Target, the tail protein (possibly one domain of it): MKKTNTNTNSLINALLSRNKPTKVEIDGIDQPIYLRKITIGEQSALYKKVQTEEDTILNNSAYSILYSVCDENGEPMFTEADLPQIAQIDAGTVGELMDAIKKVNRFDEDEAELEKNS

Starting antibody Fv: VH: QITLKESGPTLVKPTQTLTLTCSFSGFSLSTEDIAVGWIRQPPGKALEWLALIDWDDYTSHTTSLKTRLTISKDTSKNQVVLTMTNMDPVDTATYYCARILLNFLFLIIEDMIWGQGTTVTVSS VL: ELVLTQPPSVSAAPGQKVTISCSGSSSIVGILSFSWYQQLPGTAPKLLIYDNSRRRSGIPDRFSGSKSGTSATLGITGLQTGDEADYYCGTVAGVRGILVFGGGTELTVL

Co-folded model of the target and the binder:
């Protein structure tokens, strides 16, 4: 998306930069894994994919991994061409990864728990 | 304060259609990520999920009863209606409605508040 | 076709600890989020635990939840006679809040 107004371009870049990668460790995996927040466009796309009961759990987890896993600069590590391989990951490992993805995206619940201390 | 109350007939004859109304207060079904669901419990038996309708008019039904269940809402009246056709004595149960806060991104029930339930007996 | 299996009953004395297990019929439960519900005699169920281990607001910390592999566990410490109830596990197994419930566990405090 490009506009002729330089201030608009600067503002959108500043907003986009808020989504910094989070480094996470998964037990038994020596490589660092980076996760970014799933964007509103990606949430909308994921919502559409969770339309059938037969594919709901797989589509939710596989696409969440696709959207969230990135390099240290925030660039996607996977594309849709990788989905067949992502679908071969065992459910336990996917579960650990989904737990980390949920933590990266769950700022509202953490905030509510902290505020109970007043 | 969120409250839900189930209403409808307490006695239904086999083959008849059951219609139950969930009347609620303290929330709106037009609010994003909110749903109302129905659960039943036969006497002395486990909970059984039935159906749901959410803020975006999406509906879902348990597979085994899909052809018998219809769920609809009237957001202006704060009501959700469940219709179940071809009632049988095995459908005798307490029927609950519940307000569900849903995280669709991760498929988590983040909160669930139940009505008091209404007992429906199916007998000739 | 996911089935959640719980022991039919458990018992313990006041002040003791009890755990209630919930295991799934499929390895897919490894990626599912579990919830726990308490149903006191003659009342509607209420949510205790969601997302495996998070307590609903107002639930005492002697109630805890955990998940390991394909199994979820509800722990209750400092048992009180008022804890005597049926306990259900549940998980989302379909689109937008289709729940699967376990068969329930009757807790007796003796």
């Amino acid at each position: 998306m490009k506009k002729t107004n330089t201030n608009t371009n600067s503002l959108i870049n500043a907003l986009l930069s808020r989504n910094k990668p989070t480094k996470v460790e998964i037990d038994g995996i020596d490589q660092p894994i980076y996760l970014r927040k799933i964007t509103i466009g990606e949430q909308s796309a994921l919502y559409k994919k969770v339309q059938t009961e037969e594919d709901t759990i797989l589509n939710n987890s596989a696409y969440s991994i696709l959207y969230s896993v990135c390099d240290e600069n925030g660039e996607p590590m996977f594309t849709e061409a990788d989905l067949p391989q992502i679908a071969q990951i065992d459910a336990g490992t996917v579960g650990e990864l989904m737990d980390a993805i949920k933590k990266v995206n769950r700022f509202d619940e953490d905030e509510a728990e902290l505020e109970k201390n007043s | 304060q969120i409250t839900l109350k189930e209403s409808g007939p307490t006695l239904v004859k086999p083959t008849q259609t059951l219609t139950l109304t969930c009347s609620f207060s303290g929330f709106s079904l037009s609010t994003e990520d909110i749903a109302v669901g129905w659960i039943r419990q036969p006497p002395g038996k486990a909970l059984e999920w039935l159906a749901l309708i959410d803020w975006d008019d999406y509906t879902s039904h348990t597979t085994s009863l899909k052809t018998r269940l219809t769920i609809s809402k009237d957001t202006s009246k704060n009501q959700v209606v469940l219709t179940m056709t071809n009632m049988d004595p095995v459908d005798t149960a307490t029927y609950y409605c519940a307000r569900i806060l849903l995280n669709f991104l991760f498929l988590i029930i983040e909160d669930m508040i139940w009505g008091q339930g209404t007992t429906v007996t199916v007998s000739s | 076709e996911l089935v959640l299996t719980q022991p039919p009953s458990v018992s313990a004395a006041p002040g003791q600890k009890v755990t209630i297990s919930c295991s799934g019929s499929s390895s897919i439960v490894g990626i599912l989020s579990f919830s726990w519900y308490q149903q006191l005699p003659g009342t509607a169920p209420k949510l205790l635990i969601y997302d495996n281990s998070r307590r609903r607001s107002g639930i005492p910390d002697r109630f805890s939840g955990s998940k390991s592999g394909t199994s979820a566990t509800l722990g209750i410490t400092g048992l009180q006679t008022g804890d005597e109830a049926d306990y259900y596990c549940g998980t989302v197994a379909g689109v937008r809040g289709i729940l699967v419930f376990g068969g329930g566990t009757e807790l007796t405090v003796l």

The site was mostly helical, with Y47 on one stretch, T56, I57 and N60 beyond an acidic loop, and a further patch running from A91 to R106. Target residues carry no prefix here, while H: and L: mark the binder's heavy and light chains, each numbered sequentially.

At the start, H:W55, H:D56 and H:F104 met Y47, and H:L105, H:F106 and H:L107 lay across the site. Light-chain hydrophobic residues gathered around I57, while L:D51 paired with K102 and R106. All structures and binding outcomes here were predicted by computer, and none came from an assay. Each variant was built on the best design so far, the incumbent, and compared with it.

## Variant 1

H:L107G/L:V95T ranked level with the incumbent and was not kept. Glycine gave up the leucine's packing against T56 and N60, while the new threonine reached V50 and N60 and hydrogen-bonded to D55. A loss and a gain may have cancelled out.

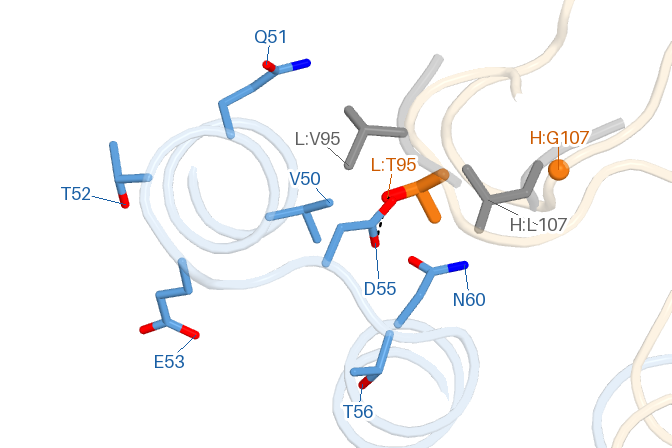
L:V95T and H:L107G near V50, D55, T56 and N60, with old side chains gray, new ones orange and target residues blue. Each close-up shows one of several predicted models, with close polar atoms joined by dashes; a bond that most other predictions lack is treated as absent in the text.

## Variant 2

With L:I28Y/L:V95S, the ranking hardly moved, and the incumbent stayed. L:I28 had rested against I57, whereas tyrosine only brushed L58 and A91. At L:95, serine remained as marginal as valine, skimming E54 and T56 instead of E53 and T56.

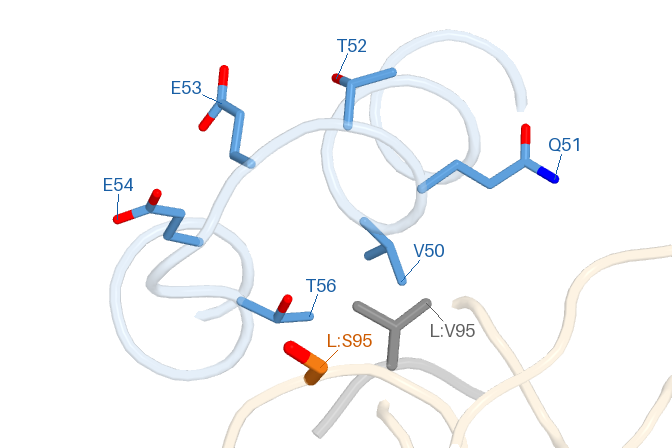
L:V95S beside E53, E54 and T56.

## Variant 3

L:I31L/L:D51W ranked far lower. L:I31 had nestled among I57, A91, V94 and G95, and L:D51 had formed salt bridges to K102 and R106. The variant could not be placed reliably on the target, so its contacts were unknown. Putting a bulky neutral ring where an acid had faced basic residues was a plausible cause, though the reshaped L:31 could also have contributed.

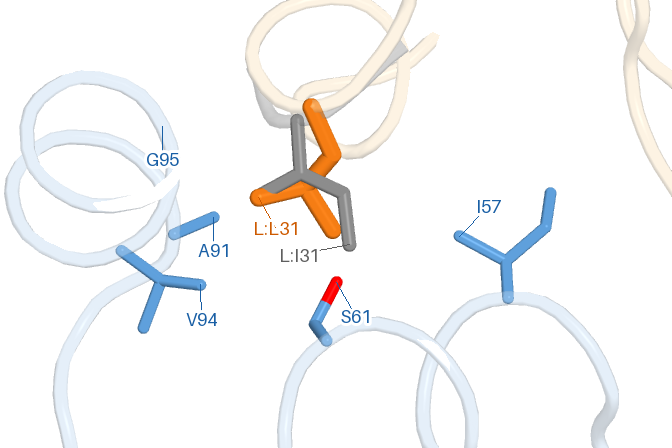
L:I31L with I57, A91, V94 and G95.

## Variant 4

The pair H:F106M/L:V95W ranked lower than the incumbent. Methionine kept the phenylalanine's contacts with I101 and K102, lost M98 and N105, and picked up F107. Tryptophan spread over Y47, V50, Q51 and T56, well beyond valine's reach, while the L:D51 salt bridge to R106 disappeared. The added packing perhaps could not make up for losing a well-seated ring at H:106.

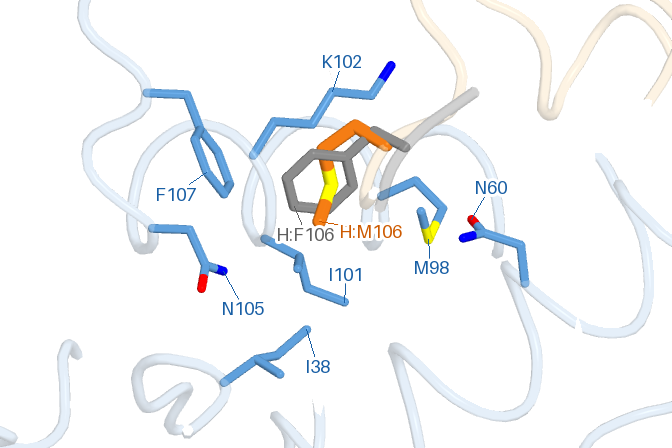
H:F106M among M98, I101, K102, N105 and F107.

## Variant 5

Combining H:F104Y/L:D51I sent the ranking far lower. No trustworthy pose emerged to show what became of the H:104 contact with Y47. Isoleucine could not have reproduced the aspartate's salt bridges to K102 and R106, so suspicion again fell on the missing charge.

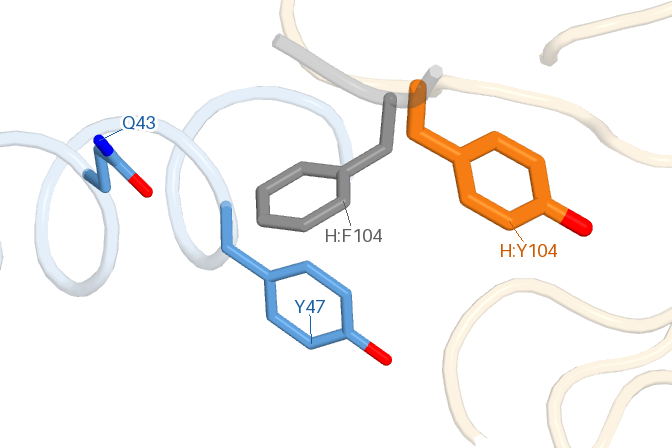
H:F104Y near Q43 and Y47, with the variant laid onto the earlier design's pose.

## Variant 6

L:V95N/L:G97V ranked higher and became the incumbent. Where valine had grazed E53 and T56, L:N95 packed against E54 and hydrogen-bonded to T56, including backbone to backbone. L:V97 lightly touched V50, whereas glycine had had no stable partner. H:Y58 and H:F104 also settled against V50, and H:D56 against Y47. A small polar residue probably suited the acidic loop, although the two swaps arrived together and shared the credit.

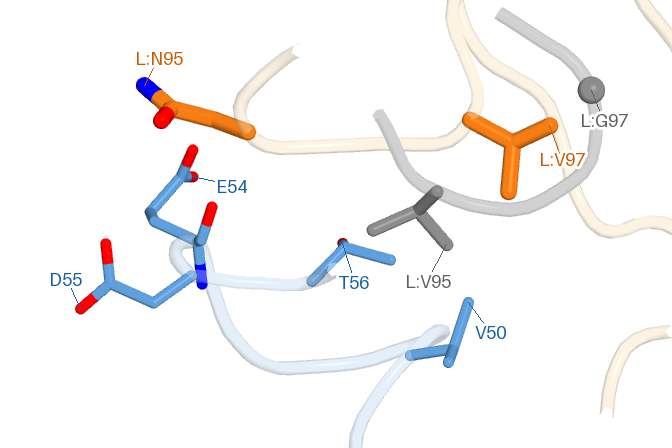
L:V95N and L:G97V near V50, E54, D55 and T56, with the old binder laid onto the new pose.

## Variant 7

H:D56W/L:D51Y came out lower in the ranking. Tryptophan leaned on Y47, as the aspartate already had. L:Y51 exchanged the salt bridges for packing on K102, F107 and D108 and a hydrogen bond to D108, and other binder residues also reached F107 and D108. These additions may have been worth less than the lost charge pairing.

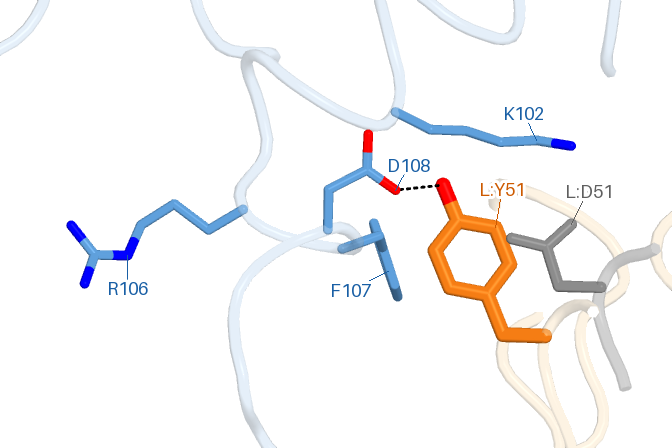
L:D51Y beside K102, R106, F107 and D108.

## Variant 8

The single swap H:D54N left the ranking essentially unchanged and was dropped. Aspartate had hydrogen-bonded to Y47, while asparagine made only glancing contact. Neither that bond nor the charge at H:54 appeared to count for much.

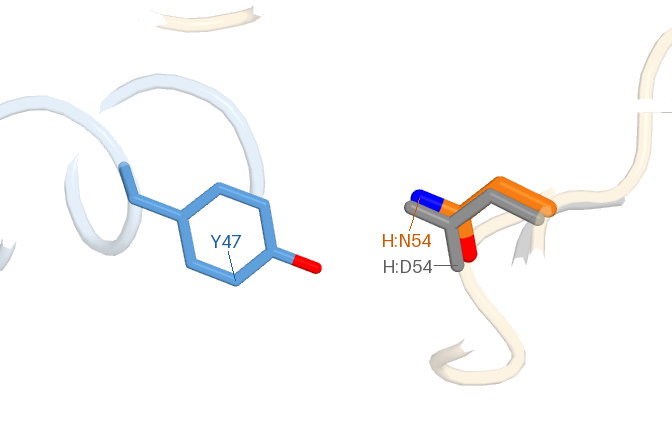
H:D54N next to Y47.

## Variant 9

H:F104Y/L:N95T roughly tied with the incumbent, which stayed. H:Y104 retained the packing on Y47 and the backbone hydrogen bond to N60, but let go of V50. Threonine preserved the asparagine's contacts with E54 and T56 and added a hydrogen bond to the E54 backbone. This suggested that either small polar residue could serve at L:95.

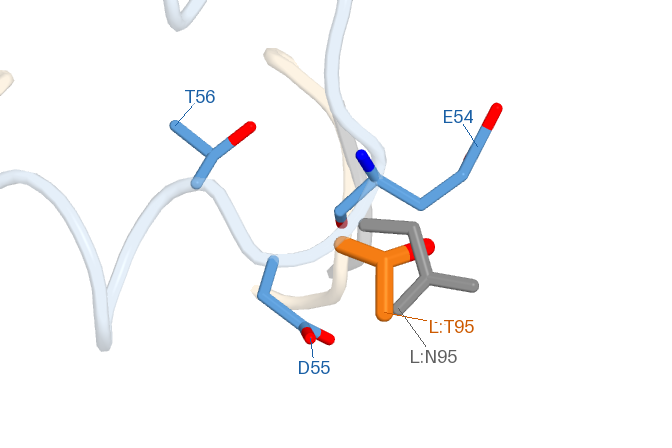
L:N95T alongside E54, D55 and T56.

## Variant 10

With H:Y58R/L:N95V, the design ranked lower. Arginine kept the tyrosine's contact with Q51 but traded V50 for Y47, and H:F104 also lost V50. Back at L:95, valine again merely skimmed E53 and T56, and the hydrogen bonds to T56 vanished. That fitted a preference for a polar residue there, but thinner packing around V50 was another candidate cause.

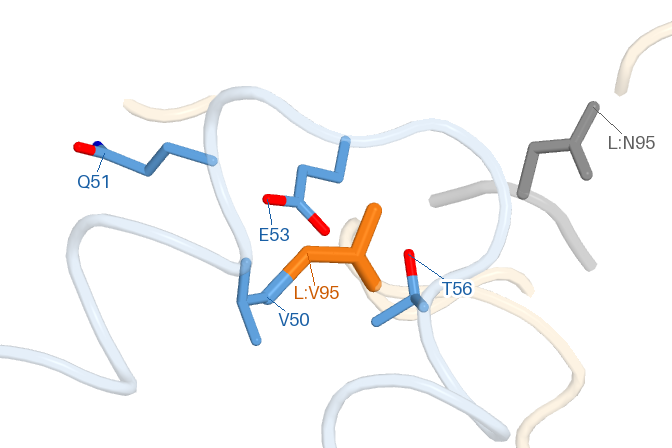
L:N95V near V50, Q51, E53 and T56, with the old binder laid onto the new pose.

## Variant 11

The pair H:F104Y/L:G30S ranked higher, and both swaps were carried forward. Tyrosine reproduced the phenylalanine's contacts with Y47, V50 and N60. Serine brushed G92 as well as A91 and G95, which glycine had already reached. Elsewhere, L:R96 came to rest on E54 and L:I31 left I57. Because H:F104Y had brought no gain in its other pairings, the serine may have helped, but these small shifts did not clearly explain the result.

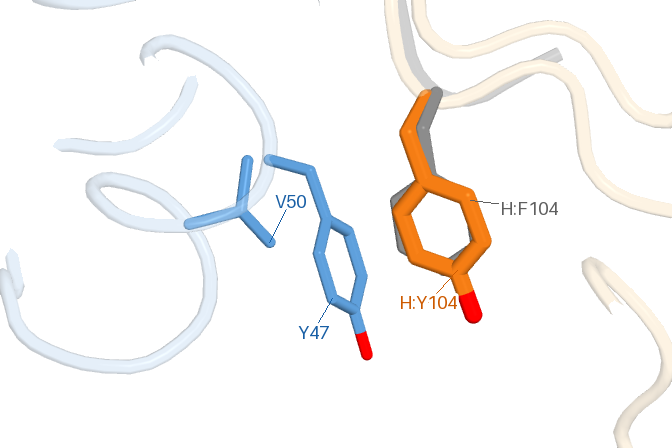
H:F104Y with Y47 and V50.

## Variant 12

H:F106Q/L:D51N landed far lower than the incumbent. Glutamine packed on K102 and F107, abandoning M98, I101 and N105. Asparagine formed no salt bridges and only grazed K102 and D108. Farther away, H:D54 and H:D56 lost their hold on Y47, and H:Y104 its hydrogen bond to N60, although some new hydrophobic contacts appeared. Removing both the ring and the charge around K102 probably unsettled the wider interface.

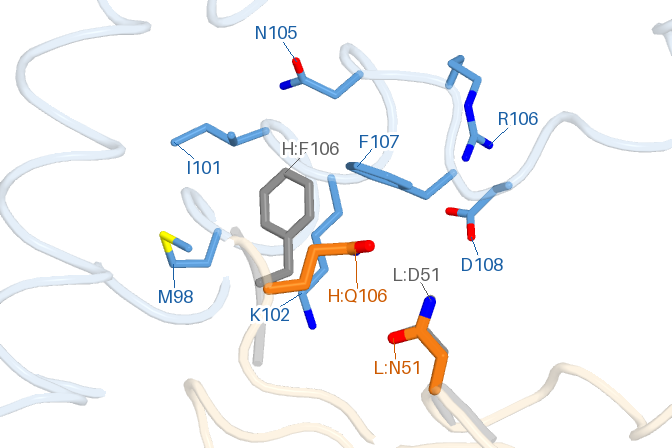
H:F106Q and L:D51N among M98, I101, K102, N105 and R106.

## Variant 13

On its own, L:A93G ranked higher and took over as incumbent. Alanine and glycine both made only faint contact with I57, so the contacts offered no explanation. Deleting the methyl group might have relieved crowding or allowed a more favorable backbone shape in CDR-L3.

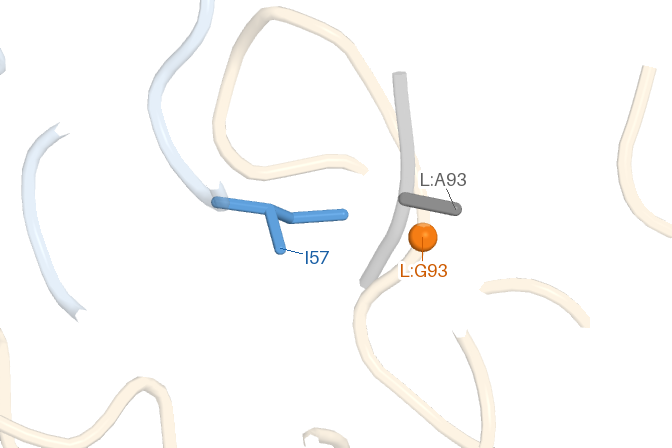
L:A93G near I57.

## Variant 14

On its own, L:G93M ranked far lower. Methionine lost even the faint contact with I57 and found no lasting partner. The L:N95 backbone pairing with T56, the L:R96 packing on E54 and an H:D56 hydrogen bond to Q51 all went, despite new packing on L46 and I57 elsewhere. With glycine ahead of both alanine and methionine, this position seemed to have little room for a side chain.

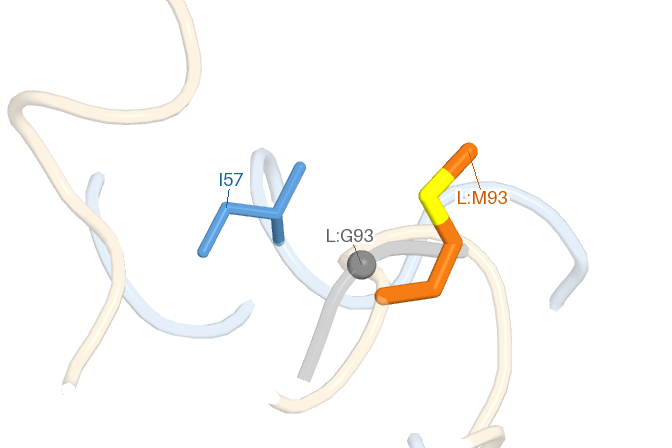
L:G93M near I57.

## Variant 15

L:R96K made no real difference to the ranking and was not adopted. Arginine had packed against E54 and formed a salt bridge with it, while lysine just brushed E54 and T56. H:Y104 gained packing on V50. Either that compensated, or the salt bridge had contributed little.

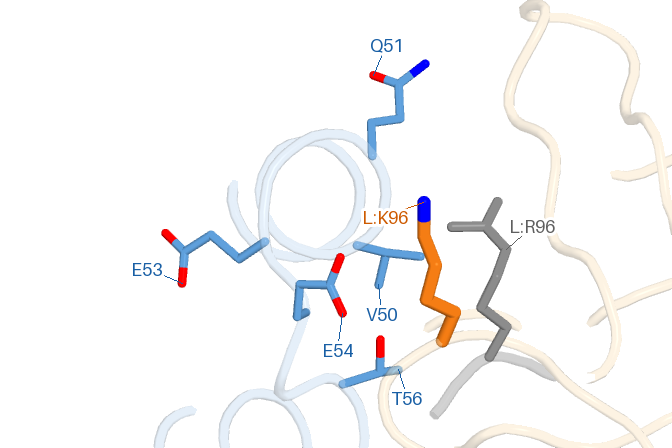
L:R96K with V50, E54 and T56.

## The final design

The best design was variant 13, which carried H:F104Y/L:G30S/L:A93G/L:V95N/L:G97V. It ranked far higher than the start for predicted binding, and its interface was modelled with confidence.

Final sequence: VH: QITLKESGPTLVKPTQTLTLTCSFSGFSLSTEDIAVGWIRQPPGKALEWLALIDWDDYTSHTTSLKTRLTISKDTSKNQVVLTMTNMDPVDTATYYCARILLNYLFLIIEDMIWGQGTTVTVSS VL: ELVLTQPPSVSAAPGQKVTISCSGSSSIVSILSFSWYQQLPGTAPKLLIYDNSRRRSGIPDRFSGSKSGTSATLGITGLQTGDEADYYCGTVGGNRVILVFGGGTELTVL

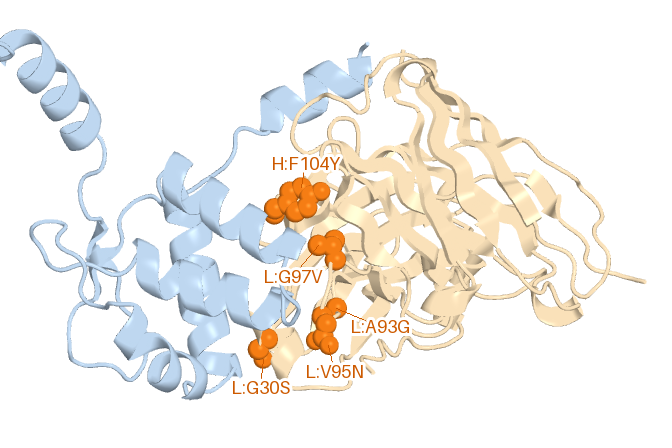
The whole final complex, with the target pale blue, the binder pale orange and side chains that differ from the start as orange spheres.

## What this target wanted

The predictions favored a hydrophobic CDR-H3 with polar anchors nearby. An aromatic ring at H:104 lay on Y47, H:L105 covered I38 and Q43, and H:F106 sat against M98, I101, K102 and N105, while the acidic L:D51 paired with K102. Every variant that replaced H:F106 or L:D51 ranked lower or far lower, though each also carried a second swap.

Along E54 to T56, the predictions favored a small polar residue at L:95, asparagine or apparently threonine, in a loop that bonded to the target's backbone. Glycine at L:93 was the only gain traced to a single swap. L:S30 near A91, L:V97 and the tyrosine at H:104 belonged to successful pairs, while H:54 and L:96 tolerated conservative changes.

The changes to avoid were bulk at L:93 and, on the evidence of paired swaps, a neutral residue at L:51, a flexible or polar substitute for the H:106 ring, and a hydrophobic residue at L:95.